Interviewer: We start with a 94-residue minibinder against the bacterial [ribosomal protein bS18]-alanine N-acetyltransferase.

Target: MTLTATVRTMRAADVQSVVAIERAAFTTPWSAQTFGALLGRPRAEMLVLEVPEAGVVGYAIVWCVLDEGELANIAIREDHRGRGLGALLLDQVIAAARARGVRTIVLEVRQSNLRARSMYASRGFGEVGRRRDYYDDPREDALVLRSEI

Starting design: MKEKSLEEIEEEVLEEKIKKYKKVLELLSKKKGLDPETVLELLEDLFLKAKFKYKKNHSFDSEEVFKDLVKELPFKMSEEEVKELKEKFKGFFQ

This is the structural model for those sequences.
Amino acid sequence: MTLTATVRTMRAADVQSVVAIERAAFTTPWSAQTFGALLGRPRAEMLVLEVPEAGVVGYAIVWCVLDEGELANIAIREDHRGRGLGALLLDQVIAAARARGVRTIVLEVRQSNLRARSMYASRGFGEVGRRRDYYDDPREDALVLRSEI
Amino acid sequence: MKEKSLEEIEEEVLEEKIKKYKKVLELLSKKKGLDPETVLELLEDLFLKAKFKYKKNHSFDSEEVFKDLVKELPFKMSEEEVKELKEKFKGFFQ
Repeated sequence: MTLTATVRTMRAADVQSVVAIERAAFTTPWSAQTFGALLGRPRAEMLVLEVPEAGVVGYAIVWCVLDEGELANIAIREDHRGRGLGALLLDQVIAAARARGVRTIVLEVRQSNLRARSMYASRGFGEVGRRRDYYDDPREDALVLRSEI
Repeated sequence: MKEKSLEEIEEEVLEEKIKKYKKVLELLSKKKGLDPETVLELLEDLFLKAKFKYKKNHSFDSEEVFKDLVKELPFKMSEEEVKELKEKFKGFFQ
């Protein structure tokens, strides 16, 4: 039997799972209260990726403003990485943004994150700039990527 | 009294800053024929976006927030209006 990943709008019940993923990825993670405050905001599209036997294993937040979007974060739980789920979630981010009238999406990514950069390139994202010392822990440049959608 | 987390303290500071500039944005919104609450909701969204990026990147760019605000406002501004708003906005992220 083939199990299928599902991407859908984040709900309040998902927040604890999202926070757990967030905590594994960042040294100063957002609280459940803060994720809850983002739910339902007019310009925030908040998506989760879930699989039948593990529940929510990924999330994404994209800000959609007029015809421009900004991917604030996209993350897959560590034990589910390397299976194409990030690309699947990104495809749904793009679809959600397009449905809202967005024509371009911009994002920042660590220069050293080769896996993410490859995924973005496969979806038409190209480098349009760099931000020196944009990230901390460790300090690192960001690439600024953009895609016409 | 509970001890607040760093995130809770930062959120409270952001909320207070939003309130501080509400009056200026209300007046500008009325001048342009818009409901002030719509513009304030937009401002709140942009500040939440900025707070989220701050927690992820440990950097806060008031120029980026201002550029997003000007871009998202559903009305045109003269160069003078943009400069005046920018000056009032700069004190926001001290």

How does the binder sit?

Designer: Mostly along its second helix. Binder E44 and D45 pair with target R41, and D45 also with R43. Further along, binder K49 and K53 meet target E70, binder F52 lies against target W30 and L38, and binder K56 reaches target E22. All structures and outcomes here are computed predictions, not laboratory measurements.

Interviewer: The first step is L48F, in helix 2. What happens?

Designer: Predicted affinity is lower, so the starting design remains the incumbent, our best so far. The leucine rests against target R41. With phenylalanine the binder cannot be placed reliably, so crowding by the larger ring is only a guess.

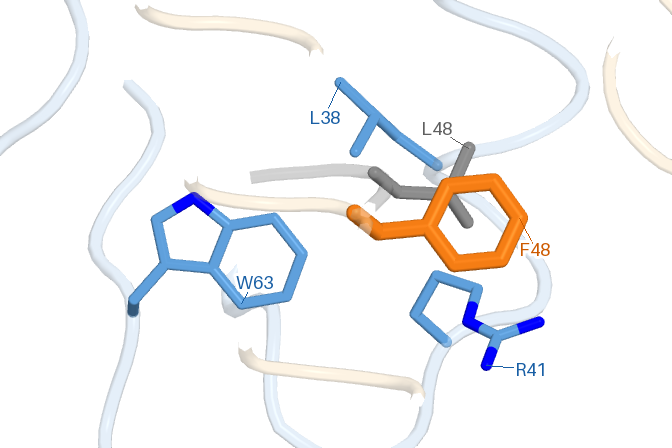
L48F with target L38, R41 and W63, showing the old side chain in gray, the new in orange and target residues in blue. These views use one predicted model apiece and draw its polar contacts as dashes; the text counts only contacts that most of the models share.

Interviewer: What about K56R, near the end of that helix?

Designer: The modelled interaction gets stronger, and this becomes the incumbent. Arginine keeps the lysine's salt bridge to target E22 and its contact with F26, while adding packing against W30 and a hydrogen bond to N73. Its flat, charged tip probably suits a site that is both aromatic and polar.

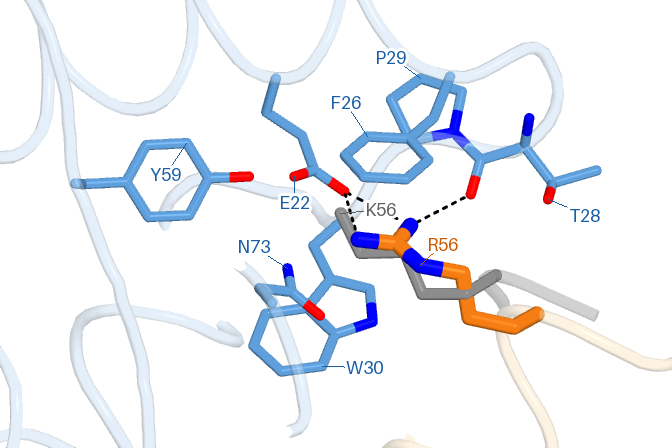
K56R with target E22, F26, W30 and N73.

Interviewer: And E72D, in helix 3?

Designer: That is expected to enhance affinity, and it is kept. The glutamate sits near target E70, another negative charge, whereas the shorter aspartate only grazes target R43 and V65. Less repulsion may be the reason, though other contacts also change: binder L48, for instance, now reaches target A37.

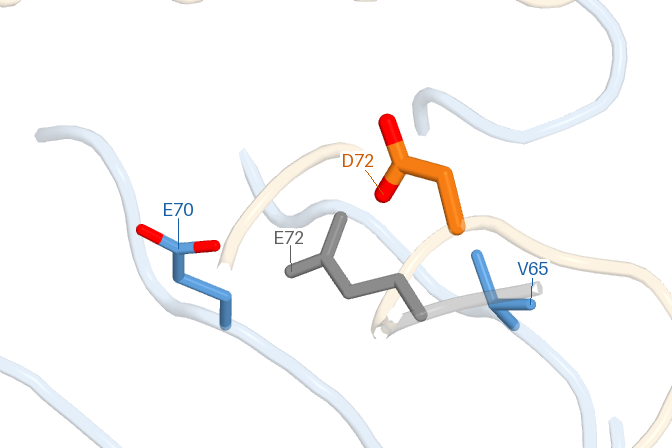
E72D with target V65 and E70.

Interviewer: Back in helix 2, how does F52V fare?

Designer: Predicted affinity is higher, so valine joins the incumbent. Both residues lean on target W30, but with valine the binder's backbone also hydrogen-bonds to it, and binder R56 gains a hydrogen bond to the backbone of target T28. A smaller side chain may let the helix settle better.

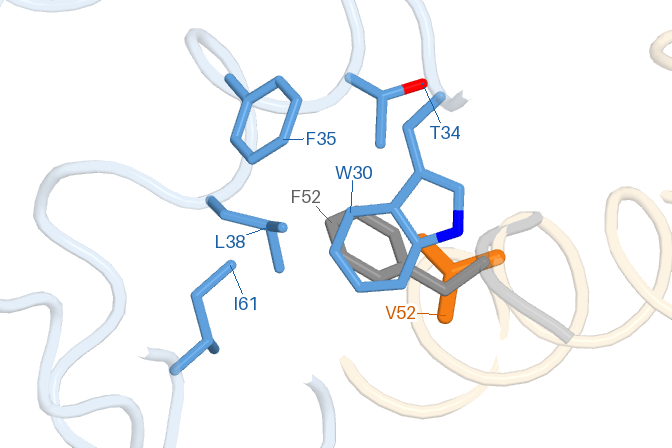
F52V with target W30, T34 and L38.

Interviewer: What does K49A do, a turn earlier?

Designer: The modelled interaction gets much weaker. The lysine lies against target W63 and forms a salt bridge with E70. Alanine has neither the reach nor the charge, a likely explanation, although this variant yields no dependable pose to inspect.

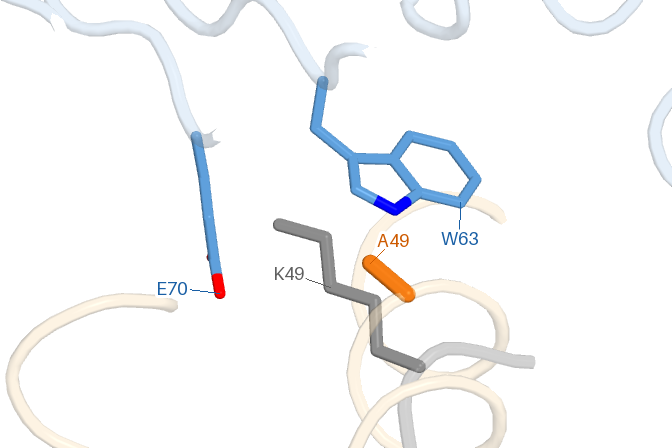
K49A with target W63 and E70.

Interviewer: And K55L, further along the helix?

Designer: It is expected to reduce affinity, so lysine stays. K55 touches target W30, and its backbone hydrogen-bonds to target T28. Leucine merely brushes target T34, the binder shifts, and the salt bridge from binder E64 to target R131 disappears. The lysine seems to help position this end of the helix.

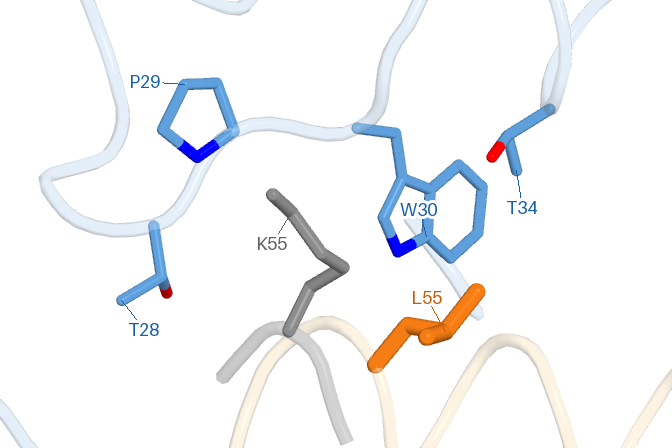
K55L with target T28, P29, W30 and T34.

Interviewer: How about L42D, earlier in helix 2?

Designer: Predicted affinity is far lower. The leucine hardly meets target R43, while aspartate gains a salt bridge and a backbone hydrogen bond to it. However, binder E44 loses its salt bridge to target R41, and binder D45 comes off target W63. The new pairing may cost more among its neighbours than it contributes.

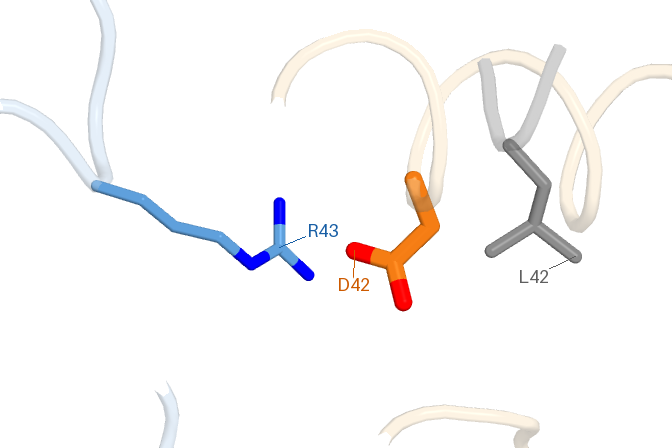
L42D with target R43, the old binder overlaid on the new pose.

Interviewer: What comes of K49E?

Designer: The modelled interaction becomes far weaker. Glutamate still touches target W63, but puts a negative charge beside E70, where the lysine forms a salt bridge. The binder moves, and its R56 loses target E22 and F26. Local repulsion plausibly disturbs the wider interface.

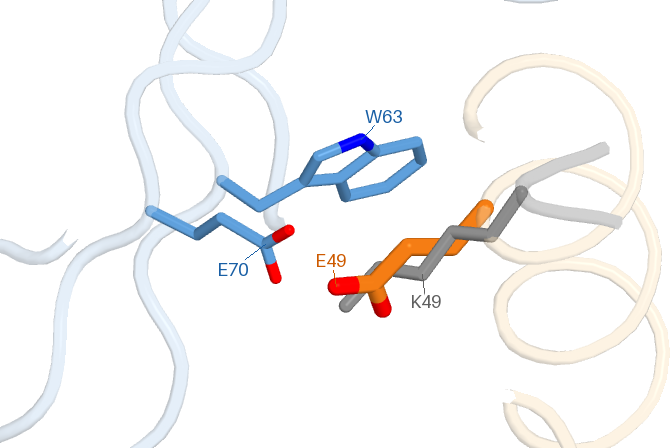
K49E with target W63 and E70.

Interviewer: And E10M, over in helix 1?

Designer: Predicted affinity is lower. Neither residue makes lasting contact with the target, yet the pose shifts and binder K55 loses target T28 and W30. The contacts at position 10 don't explain this.

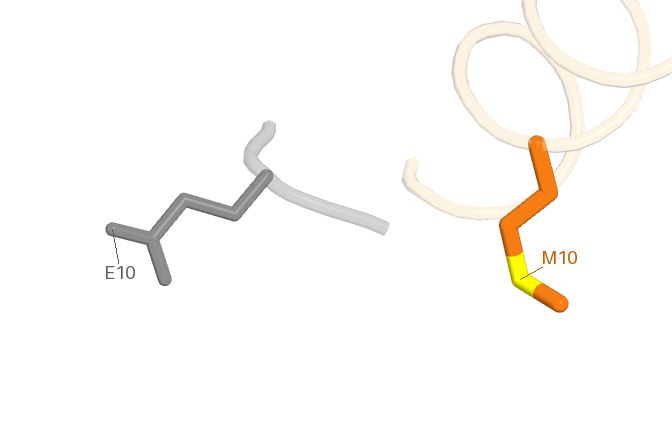
E10M, the old binder overlaid on the new pose, with no target residue near enough to draw.

Interviewer: Returning to position 56, what does R56L do?

Designer: It is expected to reduce affinity sharply. In the incumbent, arginine pairs with target E22, nestles against F26 and W30, and hydrogen-bonds to the backbone of T28, while its own backbone bonds to that of target D136. Leucine's side chain could offer only packing, and no trustworthy pose emerges.

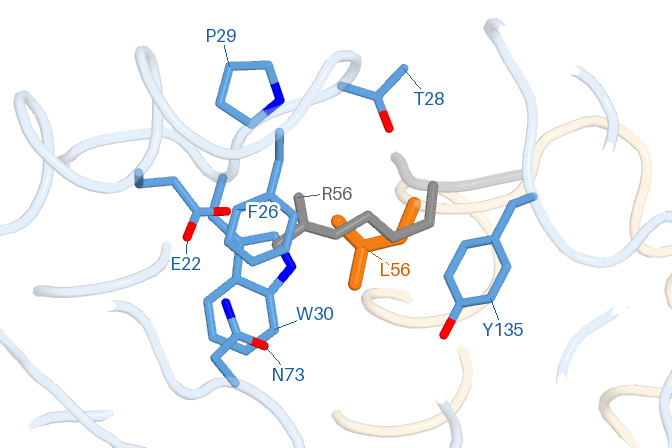
R56L with target E22, F26, T28 and W30.

Interviewer: And R56A?

Designer: Predicted affinity is again much lower. Alanine removes the charge that meets target E22 and most of the surface that meets F26 and W30. The binder's placement is too uncertain to describe new contacts.

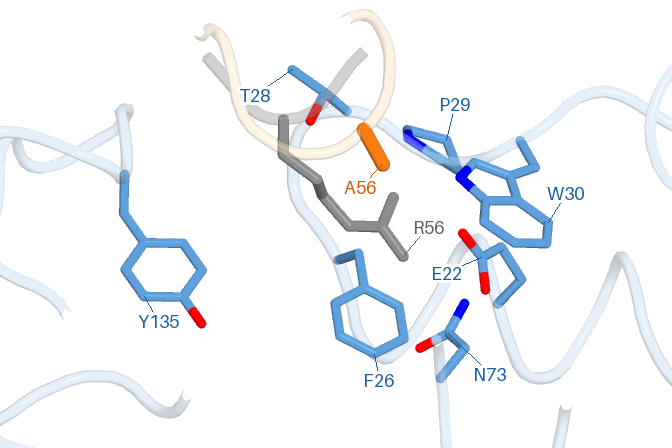
R56A with target E22, F26, W30 and N73.

Interviewer: What about R56Q?

Designer: The modelled interaction gets far weaker, also without a reliable pose, so arginine stays. Glutamine can donate hydrogen bonds, but it is shorter and cannot form a salt bridge with target E22. Together, the variants suggest that this site wants reach and positive charge, with arginine fitting better than lysine.

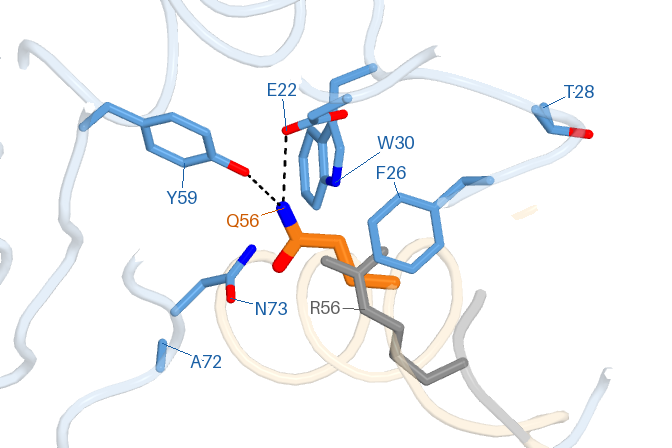
R56Q with target E22, F26, W30 and N73.

Interviewer: How does K49F turn out?

Designer: Predicted affinity is far lower. A ring could in principle stack on target W63, but no convincing placement is found. Alanine, glutamate and phenylalanine all give up the salt bridge to target E70, which points to the lysine's charge as important.

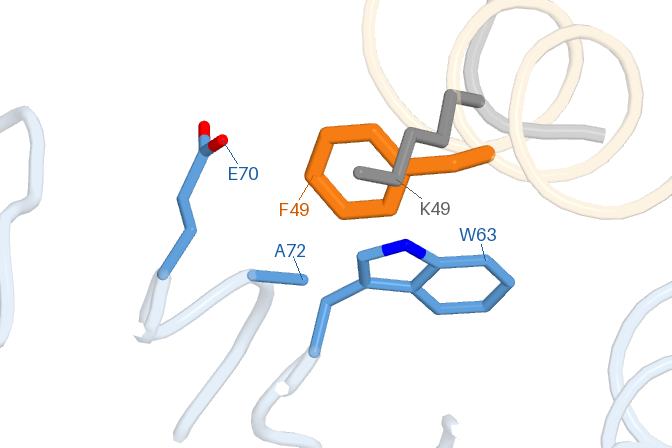
K49F with target W63, E70 and A72.

Interviewer: The next step is L48Q. What happens?

Designer: That change is expected to reduce affinity greatly. The incumbent's leucine fits against target A37, L38 and R41. Glutamine keeps only L38, and the salt bridge to target R41 passes from binder E44 to binder E41. Since phenylalanine also fares worse, this patch seems to prefer a medium-sized hydrophobic side chain.

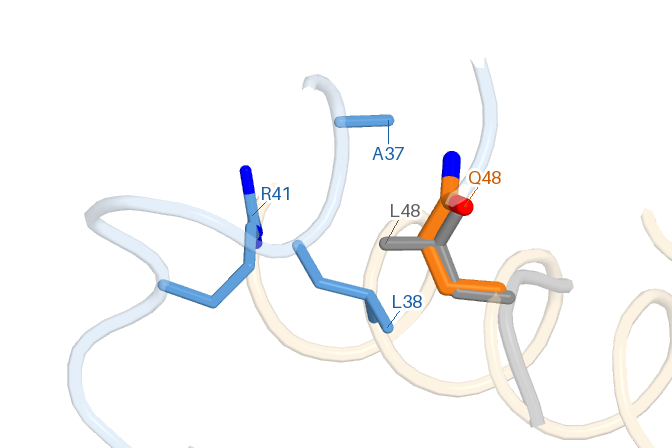
L48Q with target A37, L38 and R41.

Interviewer: And S59K, in the loop after helix 2?

Designer: The modelled interaction gets stronger, giving a new incumbent. Serine has no stable partner, whereas lysine hydrogen-bonds to the backbone of target D133. Binder D61 gains a salt bridge to target R131 and binder R56 bonds to target N73, though binder V52 loses its backbone bond to target W30. The longer side chain probably helps tie the two loops together.

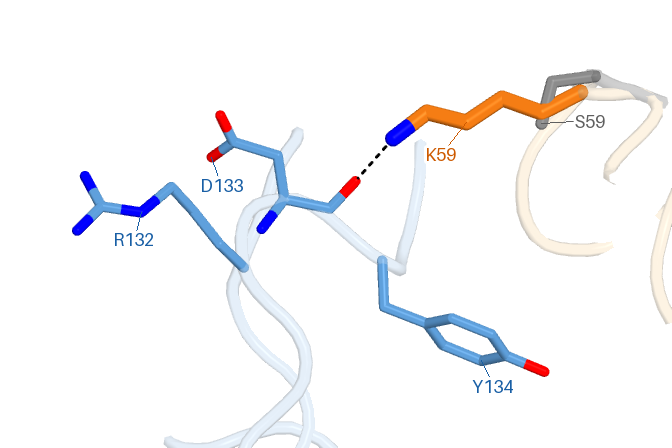
S59K with target R132, D133 and Y134.

Interviewer: What does D72E do, restoring the original residue?

Designer: Predicted affinity is much lower, so aspartate is retained. It only skims target R43 and V65, while glutamate presses against V65 and L66 and hydrogen-bonds to the L66 backbone. But binder R56 and K59 lose their bonds to target D136 and D133, respectively. The local gain may pull the binder away from that loop. Repulsion from target E70 doesn't appear here, so it can't be the whole reason aspartate is preferred.

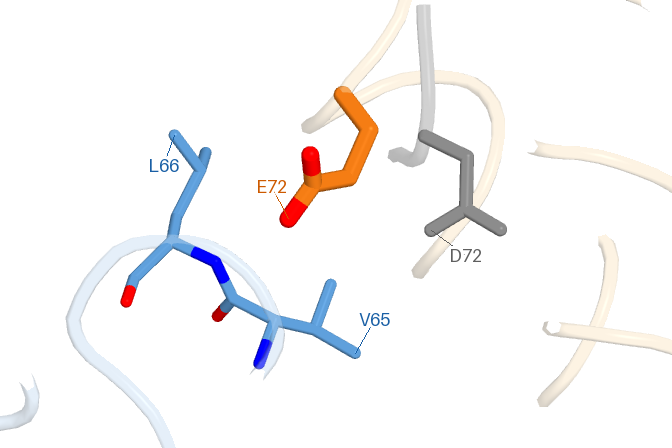
D72E with target V65 and L66, the old binder overlaid on the new pose.

Interviewer: Which design is best overall?

Designer: The one carrying K56R, E72D, F52V and S59K. Its predicted affinity is far higher than the starting design's, and its interface is modelled with confidence.

Final design: MKEKSLEEIEEEVLEEKIKKYKKVLELLSKKKGLDPETVLELLEDLFLKAKVKYKRNHKFDSEEVFKDLVKDLPFKMSEEEVKELKEKFKGFFQ

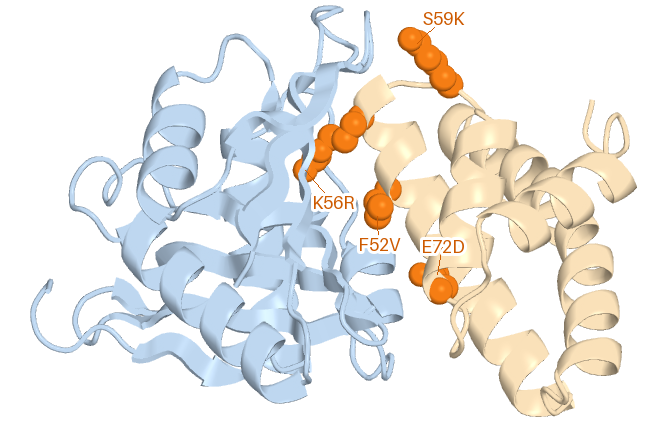
The final complex, with the target in pale blue, the binder in pale orange and side chains that differ from the start as orange spheres.

Interviewer: So what does this target want from a binder?

Designer: The predictions favor a helix whose chemistry changes along its length. Acidic D45 faces target R41 and R43. Moderately sized hydrophobic residues follow: leucine at 48 against target A37, L38 and R41, and valine at 52 against target W30. Lysine at 49 spans target W63 and E70, lysine at 55 rests on target P29 and W30, and arginine at 56 combines charge, packing and hydrogen bonding around target E22, F26 and W30. Beyond the helix, they favor lysine at 59, reaching the target's backbone, and a short aspartate at 72.

They argue against removing the positive charge at 49 or 56, putting phenylalanine at 48 or 52, making 48 polar, or placing an acid at 42. An added contact is best judged by what happens to the rest of the interface.